# Fitting a nanobody to a β-sheet surface of EngA

A phenylalanine on a β-strand offered its aromatic ring to the binder at this site, in the company of valines, an isoleucine, a tyrosine and several positively charged arginines. The surface belongs to the GTP-binding protein EngA from Bacilli, and the sequence used may represent a single domain.

Target sequence: MSAKERTRLRTLFPYINEASENHKKRVQSSTLNEVVTDAISMNPTPTDKGRRLNVFYATQVAIEPPTFVVFVNDVELMHFSYKRYLENQIRAAFGFEGTPIHIIARKRN

Starting nanobody (VHH): QLQLVESGGGLVQAGGSMRLSCAASRNIEKYEVGWHRQAPGKQRELVAKILLEFPEYADSVKGRFTISRDNTKNTVYLQMNSLKVEDTAVYYCAAKDLEYDRTYWGQGTQVTVSS

Predicted starting complex, target first:
Amino acid sequence: MSAKERTRLRTLFPYINEASENHKKRVQSSTLNEVVTDAISMNPTPTDKGRRLNVFYATQVAIEPPTFVVFVNDVELMHFSYKRYLENQIRAAFGFEGTPIHIIARKRN
Amino acid sequence: QLQLVESGGGLVQAGGSMRLSCAASRNIEKYEVGWHRQAPGKQRELVAKILLEFPEYADSVKGRFTISRDNTKNTVYLQMNSLKVEDTAVYYCAAKDLEYDRTYWGQGTQVTVSS
């Protein structure tokens, strides 16, 4: 199986594995982290004053609305535009269209 | 390694209340911490968990049980109200490091609810 085919399957699996109403959906952390990793691969995290935003892992902490915590090296590096980019990637991957979702950045200790 | 020690279990009448405590050997602030239970002949099941300020409960205990934590004491609590005979089980404290996908377990404490 080629690397291209594995990449194509990763893109399809989040879409195929969605099972419930969009606004009440709870996603698995492993799948969420794959989506976030892929999103960062396509659009690298911002750099500010020689420091780059690092995202260590993410998890869903609530429904209604779906709320995701993203653990990072520095909360101040999570610029509004990048947070919106991640929201849009998560919304597209898991089918949260028409539903507000929230991303909360927290420093990893 | 991280050690977890449960306390507070025992015998209680149906409709009563009980509070379980879980003492951790070190700071657990960044862990997903929680309680699971296992009744005789059944699989271990999640009861409640909490990450940061965000609790989550099994449907069977919503409105009756409250999970909380005191990070200054490295302690997790489970307040159990309106207890039912069906809540009888061994209750286990768990702490999960989400970054490394590693779970630490306590030894368990017996909760018995009599009718």
């Amino acid at each position: 199986m080629s690397a291209k085919e594995r990449t194509r399957l990763r893109t399809l699996f989040p879409y195929i594995n969605e099972a419930s109403e969009n606004h009440k959906k709870r996603v698995q952390s492993s799948t969420l982290n794959e989506v976030v990793t892929d999103a960062i691969s396509m659009n690298p995290t911002p750099t500010d004053k020689g420091r780059r935003l690092n995202v260590f892992y993410a998890t869903q902490v609530a429904i209604e609305p779906p709320t995701f915590v993203v653990f990072v090296n520095d909360v101040e590096l999570m610029h509004f535009s990048y947070k919106r980019y991640l929201e849009n990637q998560i919304r597209a991957a898991f089918g949260f269209e028409g539903t507000p979702i929230h991303i909360i950045a927290r420093k990893r200790n | 390694q991280l050690q977890l020690v449960e306390s507070g279990g025992g015998l209680v009448q149906a409709g009563g209340s009980m509070r379980l405590s879980c003492a951790a050997s070190r700071n657990i602030e960044k862990y997903e911490v929680g309680w699971h239970r296992q009744a005789p002949g059944k699989q271990r099941e999640l009861v409640a968990k909490i990450l940061l300020e965000f609790p989550e409960y099994a449907d069977s205990v919503k409105g009756r049980f409250t999970i909380s934590r005191d990070n200054t004491k490295n302690t997790v609590y489970l307040q159990m109200n309106s207890l039912k005979v069906e809540d009888t089980a061994v209750y286990y404290c768990a702490a999960k490091d989400l970054e490394y996908d590693r779970t630490y377990w306590g030894q368990g404490t017996q909760v018995t609810v009599s009718s």

All structures here were computed, and every verdict reflects a prediction about the interface rather than a measurement of binding. Residues are numbered sequentially along each chain, not by an antibody scheme.

In the starting model, the binder's CDR2 loop laid L51, L52 and F54 on a hydrophobic patch formed by target V61, V69, F71 and I104. Binder E53 and E56 made salt bridges with target R106 and R26, respectively. In CDR3, L98 rested on target Y57 and T59 while E99 paired with target R108, and in CDR1, K30 touched target N109. A script chose the substitutions, and each trial was built on and compared with the best design so far, called the reference.

## Trial 1: L51I

Predicted affinity was higher with L51I in CDR2, and this design became the reference. Leucine and isoleucine both lay against target V61, so no new partner explained the gain. The two are equal in size, but isoleucine branches closer to the backbone, which may have improved the fit or steadied the local conformation.

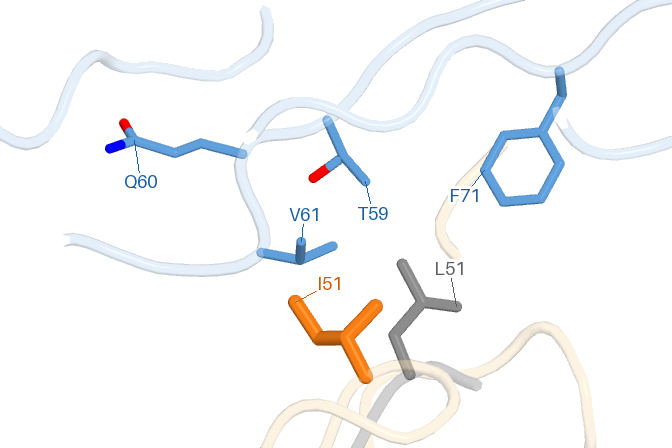
Binder substitution L51I, with the old side chain in gray, the new one in orange, and target T59, Q60, V61 and F71 in blue. In every panel, a dashed line is a polar contact in that particular model; some don't hold up in repeat predictions, and the text doesn't count them.

## Trial 2: L98P

L98P in CDR3 ranked worse and was dropped. Leucine had spanned target Y57 and T59, whereas proline reached only Y57. Proline's side chain loops back onto its own backbone, so it probably covered less of the strand and may also have constrained the loop awkwardly.

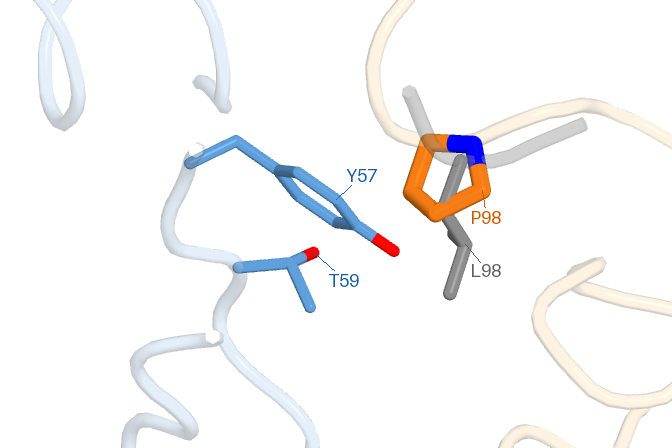
Binder L98P beside target Y57 and T59.

## Trial 3: L98I

The predicted effect of L98I was negative, and leucine stayed. Isoleucine still touched target Y57 and T59, leaving no lost contact to account for the result. The exchange that had helped at binder position 51 thus hurt at 98, suggesting that the preferred branching depends on the local shape of the surface.

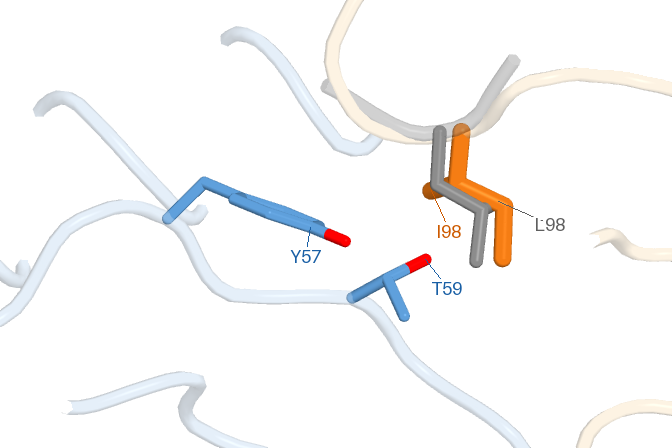
Binder L98I with target Y57 and T59.

## Trial 4: I51L/E56L

Together, I51L/E56L gave a far lower predicted affinity and were discarded. Binder position 51 returned to leucine and remained on target V61. At position 56, the salt bridge to target R26 gave way to a leucine that only grazed the arginine. The reversion undid an earlier gain, but the size of the drop suggested that losing the charge pair carried its own cost.

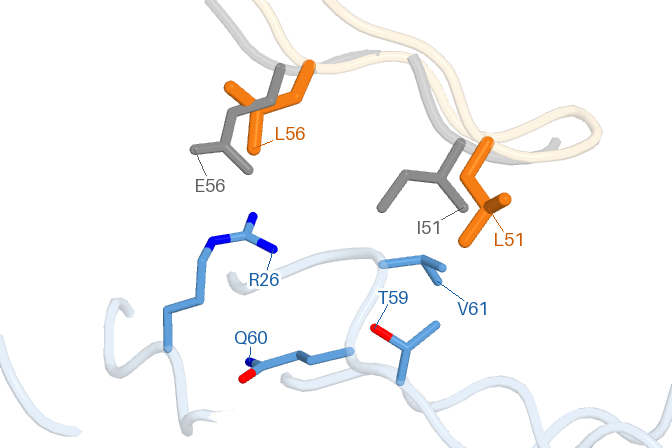
Binder I51L/E56L with target R26, T59, Q60 and V61.

## Trial 5: E56R

E56R was predicted to be highly damaging and was not kept. Where glutamate had formed a salt bridge with target R26, the new arginine pressed a positive charge against it. Elsewhere, binder K30 lost the contact it made with target F71 in the reference, and binder K49 was no longer near R26. Turning attraction into repulsion was the likeliest cause, and relief of the like-charge pairing at K49 evidently did not compensate.

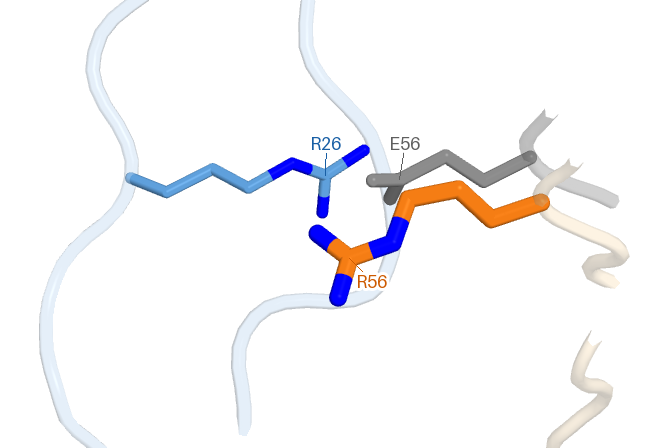
Binder E56R next to target R26.

## Trial 6: D101Q

D101Q in CDR3 ranked better and joined L51I in the reference. The aspartate had no consistent partner on the target, while glutamine settled against S29 in a target helix. Glutamine is longer and uncharged, with an amide suited to a serine hydroxyl, so the gain plausibly came from reaching a small polar surface that aspartate had missed.

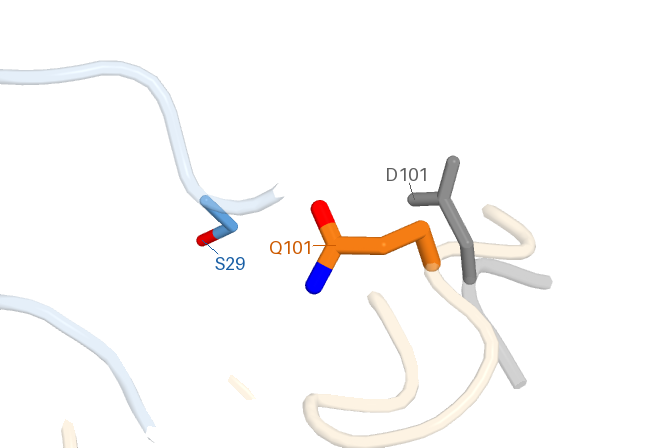
Binder D101Q next to target S29.

## Trial 7: E99D

Predicted affinity was much lower with E99D, so glutamate was retained. Binder E99 had lain along target Y57 and formed a salt bridge with target R108. The variant could not be placed reliably on the target, leaving its contacts unknown. Aspartate keeps the charge but is one methylene shorter, which suggested that this position needed reach as well as a negative charge.

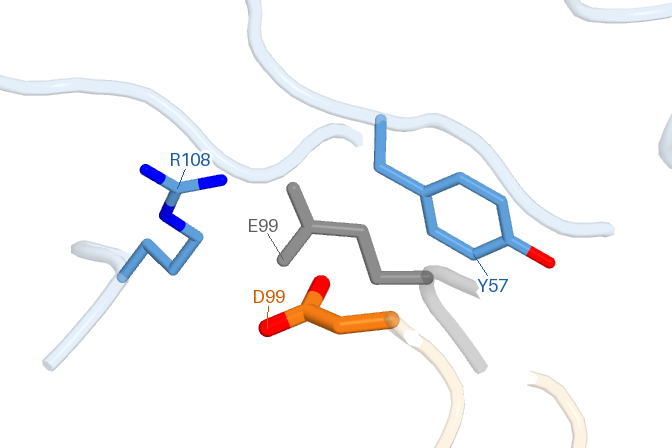
Binder E99D with target Y57 and R108.

## Trial 8: E99A/Y100F

The pair E99A/Y100F ranked far worse and was rejected. No dependable binding arrangement emerged. Alanine removed the carboxylate that had paired with target R108 and most of the side chain that had met target Y57. Phenylalanine removed the hydroxyl from binder Y100, a residue that had only brushed R108. Given trial 7, E99A was the stronger suspect, although the substitutions were not separated.

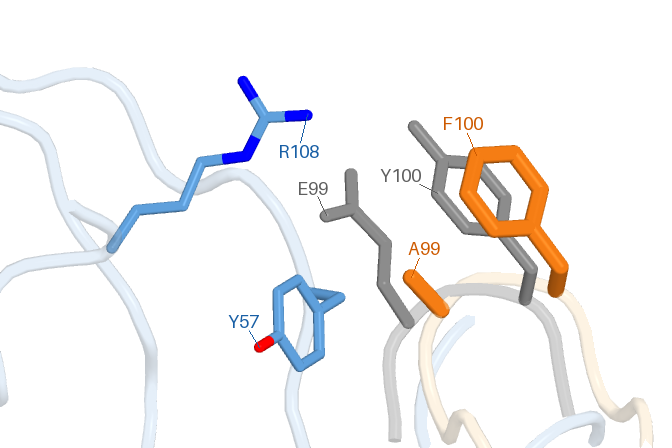
Binder E99A/Y100F, laid onto the earlier design's pose, with target Y57 and R108.

## Trial 9: F54Y

F54Y in CDR2 was predicted to be tolerated, ranking about level with the reference, which stayed in place. Phenylalanine had contacted target V61 and I104. Tyrosine kept only V61, while binder L52 picked up target F71. The aromatic ring apparently preserved enough of the fit, and the contact gained may have offset the one lost.

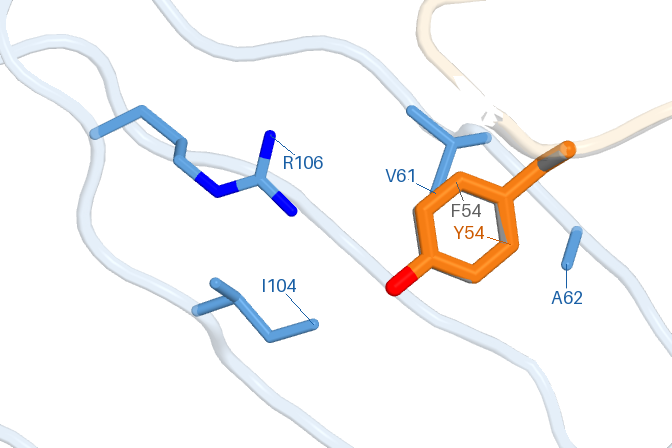
Binder F54Y among target V61, A62, I104 and R106.

## Trial 10: L98P

L98P, now made on the reference carrying Q101, had a strongly negative predicted effect and was set aside. In this model leucine sat on target T59 and F71, and proline touched target Y57 instead. Giving up both of leucine's partners, including the hydrophobic F71 ring, might explain why the penalty was larger than in trial 2.

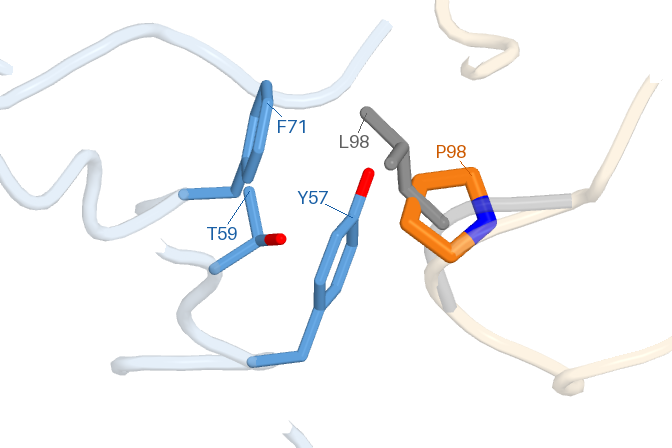
Binder L98P with target Y57, T59 and F71.

## Trial 11: K30N/Q101E

With K30N/Q101E, predicted affinity was lower, and neither substitution was carried forward. Asparagine kept lysine's contact with target F71, added target N109 and hydrogen-bonded to the backbone of target K107. Binder L52 also gained contacts with target F71 and R106. Glutamate at 101, however, scarcely reached target S29.

Since glutamine had already outranked aspartate at 101, restoring a negative charge there may have outweighed the additions, though a paired change could not establish that. A richer set of contacts did not guarantee a better rank.

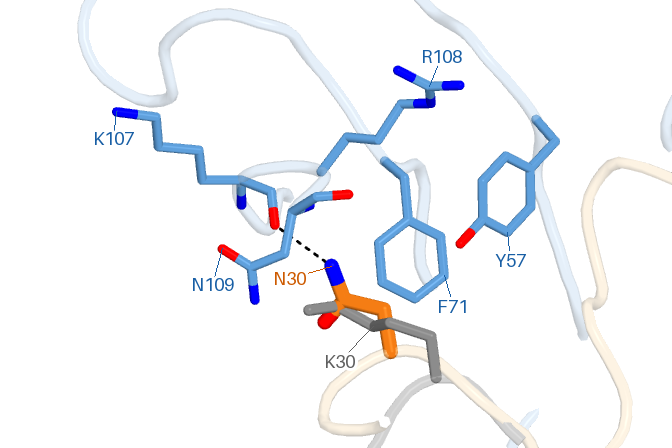
Binder K30N with target Y57, F71, K107, R108 and N109.

## Trial 12: I51V/F54R

I51V/F54R was predicted to be severely damaging, and the reference stood. Both original residues had rested on target V61, with F54 also covering target I104, but the variant yielded no trustworthy pose. Valine trimmed one hydrophobic side chain, and arginine replaced the other with a charged group that is costly to bury. Either could have spoiled the fit to this nonpolar patch.

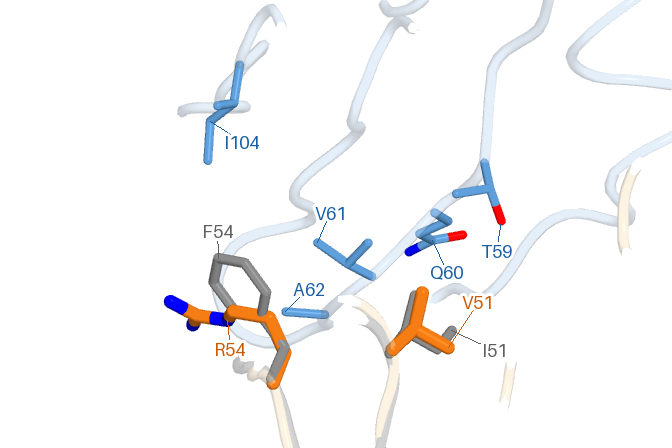
Binder I51V/F54R, laid onto the earlier design's pose, with target T59, Q60, V61, A62 and I104.

## Trial 13: F54I

F54I ranked far worse and was discarded. Isoleucine remained on target V61 but exchanged target I104 for A62. Losing I104 was unlikely to be the whole explanation, because tyrosine had lost it with little consequence. The comparison pointed instead to a need for a broad, flat ring, which a smaller branched side chain could not supply.

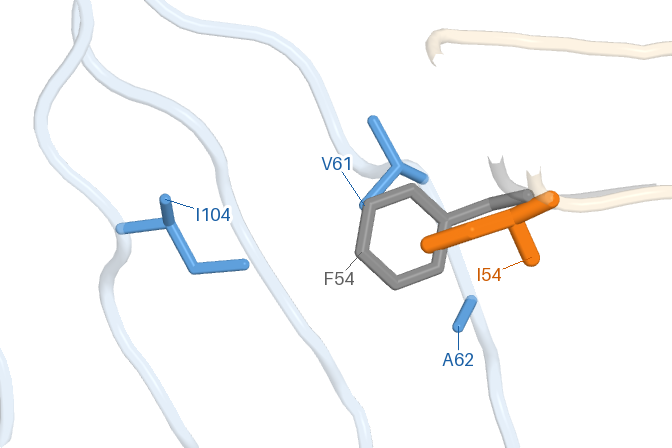
Binder F54I beside target V61, A62 and I104.

## Trial 14: K30D

Predicted affinity was essentially unchanged by K30D, which was not adopted. Aspartate stayed on target F71, touched target N109, and hydrogen-bonded to both the backbone and side chain of that asparagine. Binder L52 and E99 gained packing against target R106 and R108, respectively. These additions did not explain the flat result. One possibility is that the hydrogen bonds merely repaid the cost of stripping water from a carboxylate.

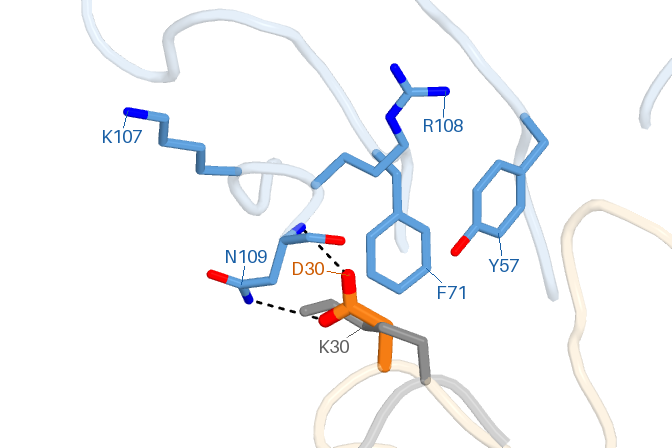
Binder K30D with target Y57, F71, K107, R108 and N109.

## Trial 15: L98F

The predicted effect of L98F was strongly negative, so leucine remained. Phenylalanine kept target F71 and met target Y57, but lost target T59. An aromatic ring among aromatic neighbours can look attractive, yet its bulk and rigidity may have prevented the close fit that leucine achieved. Taken with proline and isoleucine, it suggested that binder position 98 was selective for shape.

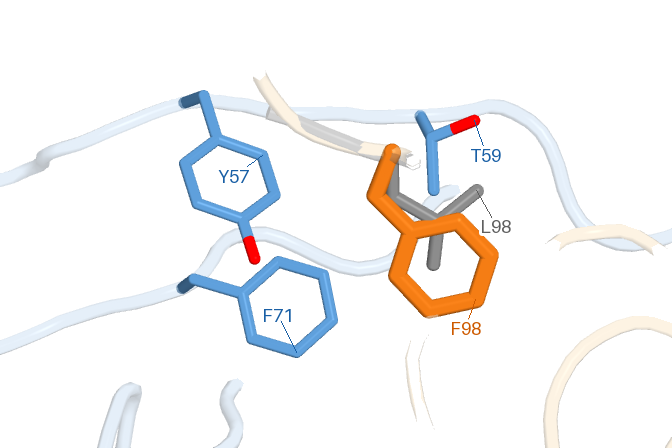
Binder L98F among target Y57, T59 and F71.

## Trial 16: E56G/L98R

E56G/L98R gave a much lower predicted affinity and was rejected. The modelled complex was too uncertain for its contacts to be read. Glycine deleted the side chain that had paired with target R26, while arginine put a charge where leucine had met target T59 and F71. Both binder positions had already been sensitive to single substitutions, so both may have contributed.

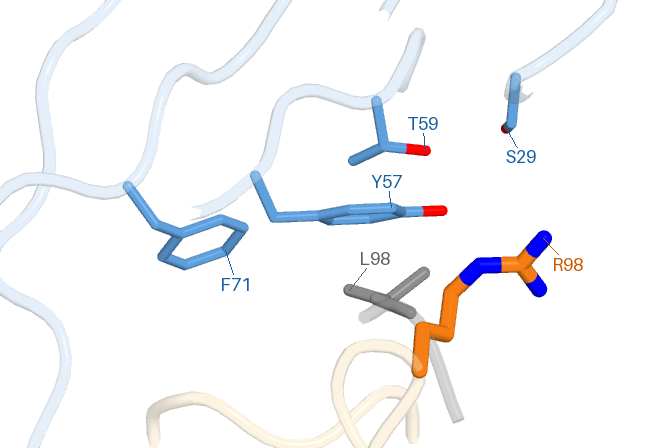
Binder L98R with target S29, Y57, T59 and F71.

## Trial 17: I28V/K30Q

I28V/K30Q in CDR1 was predicted to be advantageous and became the reference. Binder position 28 had no persistent target contact before or after. Glutamine at 30 kept target F71, extended to target R108 and N109, and hydrogen-bonded to the backbones of target K107 and N109. Binder L52 also gained contact with F71.

A long, neutral amide may have engaged this end of the target without the cost of burying a charge. K30Q was not tested alone, however, and I28V could have helped by adjusting the loop.

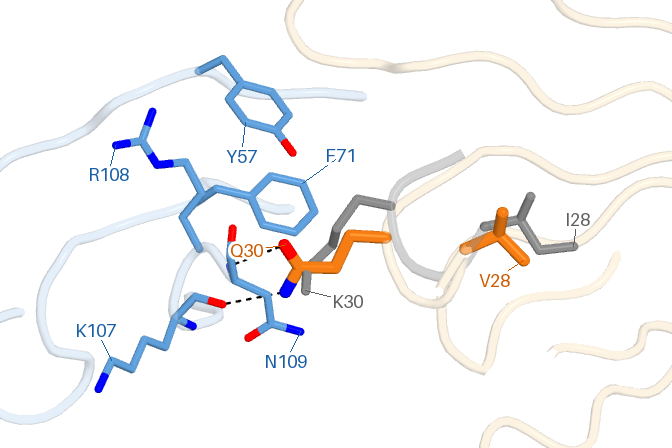
Binder I28V/K30Q with target Y57, F71, K107, R108 and N109.

## The final design

The best design overall carried I28V/K30Q/L51I/D101Q. It ranked far better than the starting nanobody, and its interface was predicted with confidence. In this model, binder Q101 formed a hydrogen bond with target S29, and the starting salt bridges were all present.

Final sequence: QLQLVESGGGLVQAGGSMRLSCAASRNVEQYEVGWHRQAPGKQRELVAKIILEFPEYADSVKGRFTISRDNTKNTVYLQMNSLKVEDTAVYYCAAKDLEYQRTYWGQGTQVTVSS

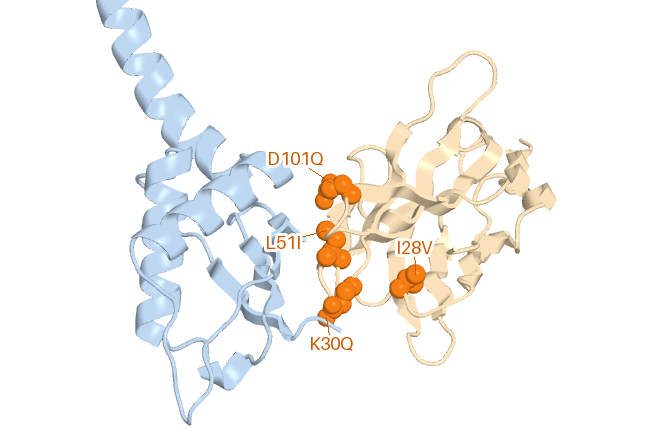
The whole final complex, with the target in pale blue, the binder in pale orange, and the side chains that differ from the start as orange spheres.

## What this target wants from a binder

The predictions favored closely fitted hydrophobic side chains on the target's strands. Isoleucine was preferred to leucine at binder position 51, against target V61. Position 54 did best with an aromatic ring, either phenylalanine or tyrosine, on the same patch. At position 98, leucine outranked every alternative tried near target Y57, T59 and F71.

For the target's arginines, the favored partners were glutamates, with binder E56 facing R26 and binder E99 facing R108. Binder E53 paired with target R106, and binder L52 covered target V69, F71 and R106, but neither was varied, so their preferences remained untested. The best-ranked design also placed neutral glutamines at binder position 101, beside target S29, and at position 30, along target K107 to N109, the latter supported only in combination with I28V.

The predictions argued against proline, isoleucine or phenylalanine at binder position 98, a nonaromatic residue at 54, removal or reversal of the charge at 56, a shorter side chain at 99, and probably an acidic residue at 101. They favored preserving the hydrophobic fit and the salt bridges while extending neutral polar contacts around them.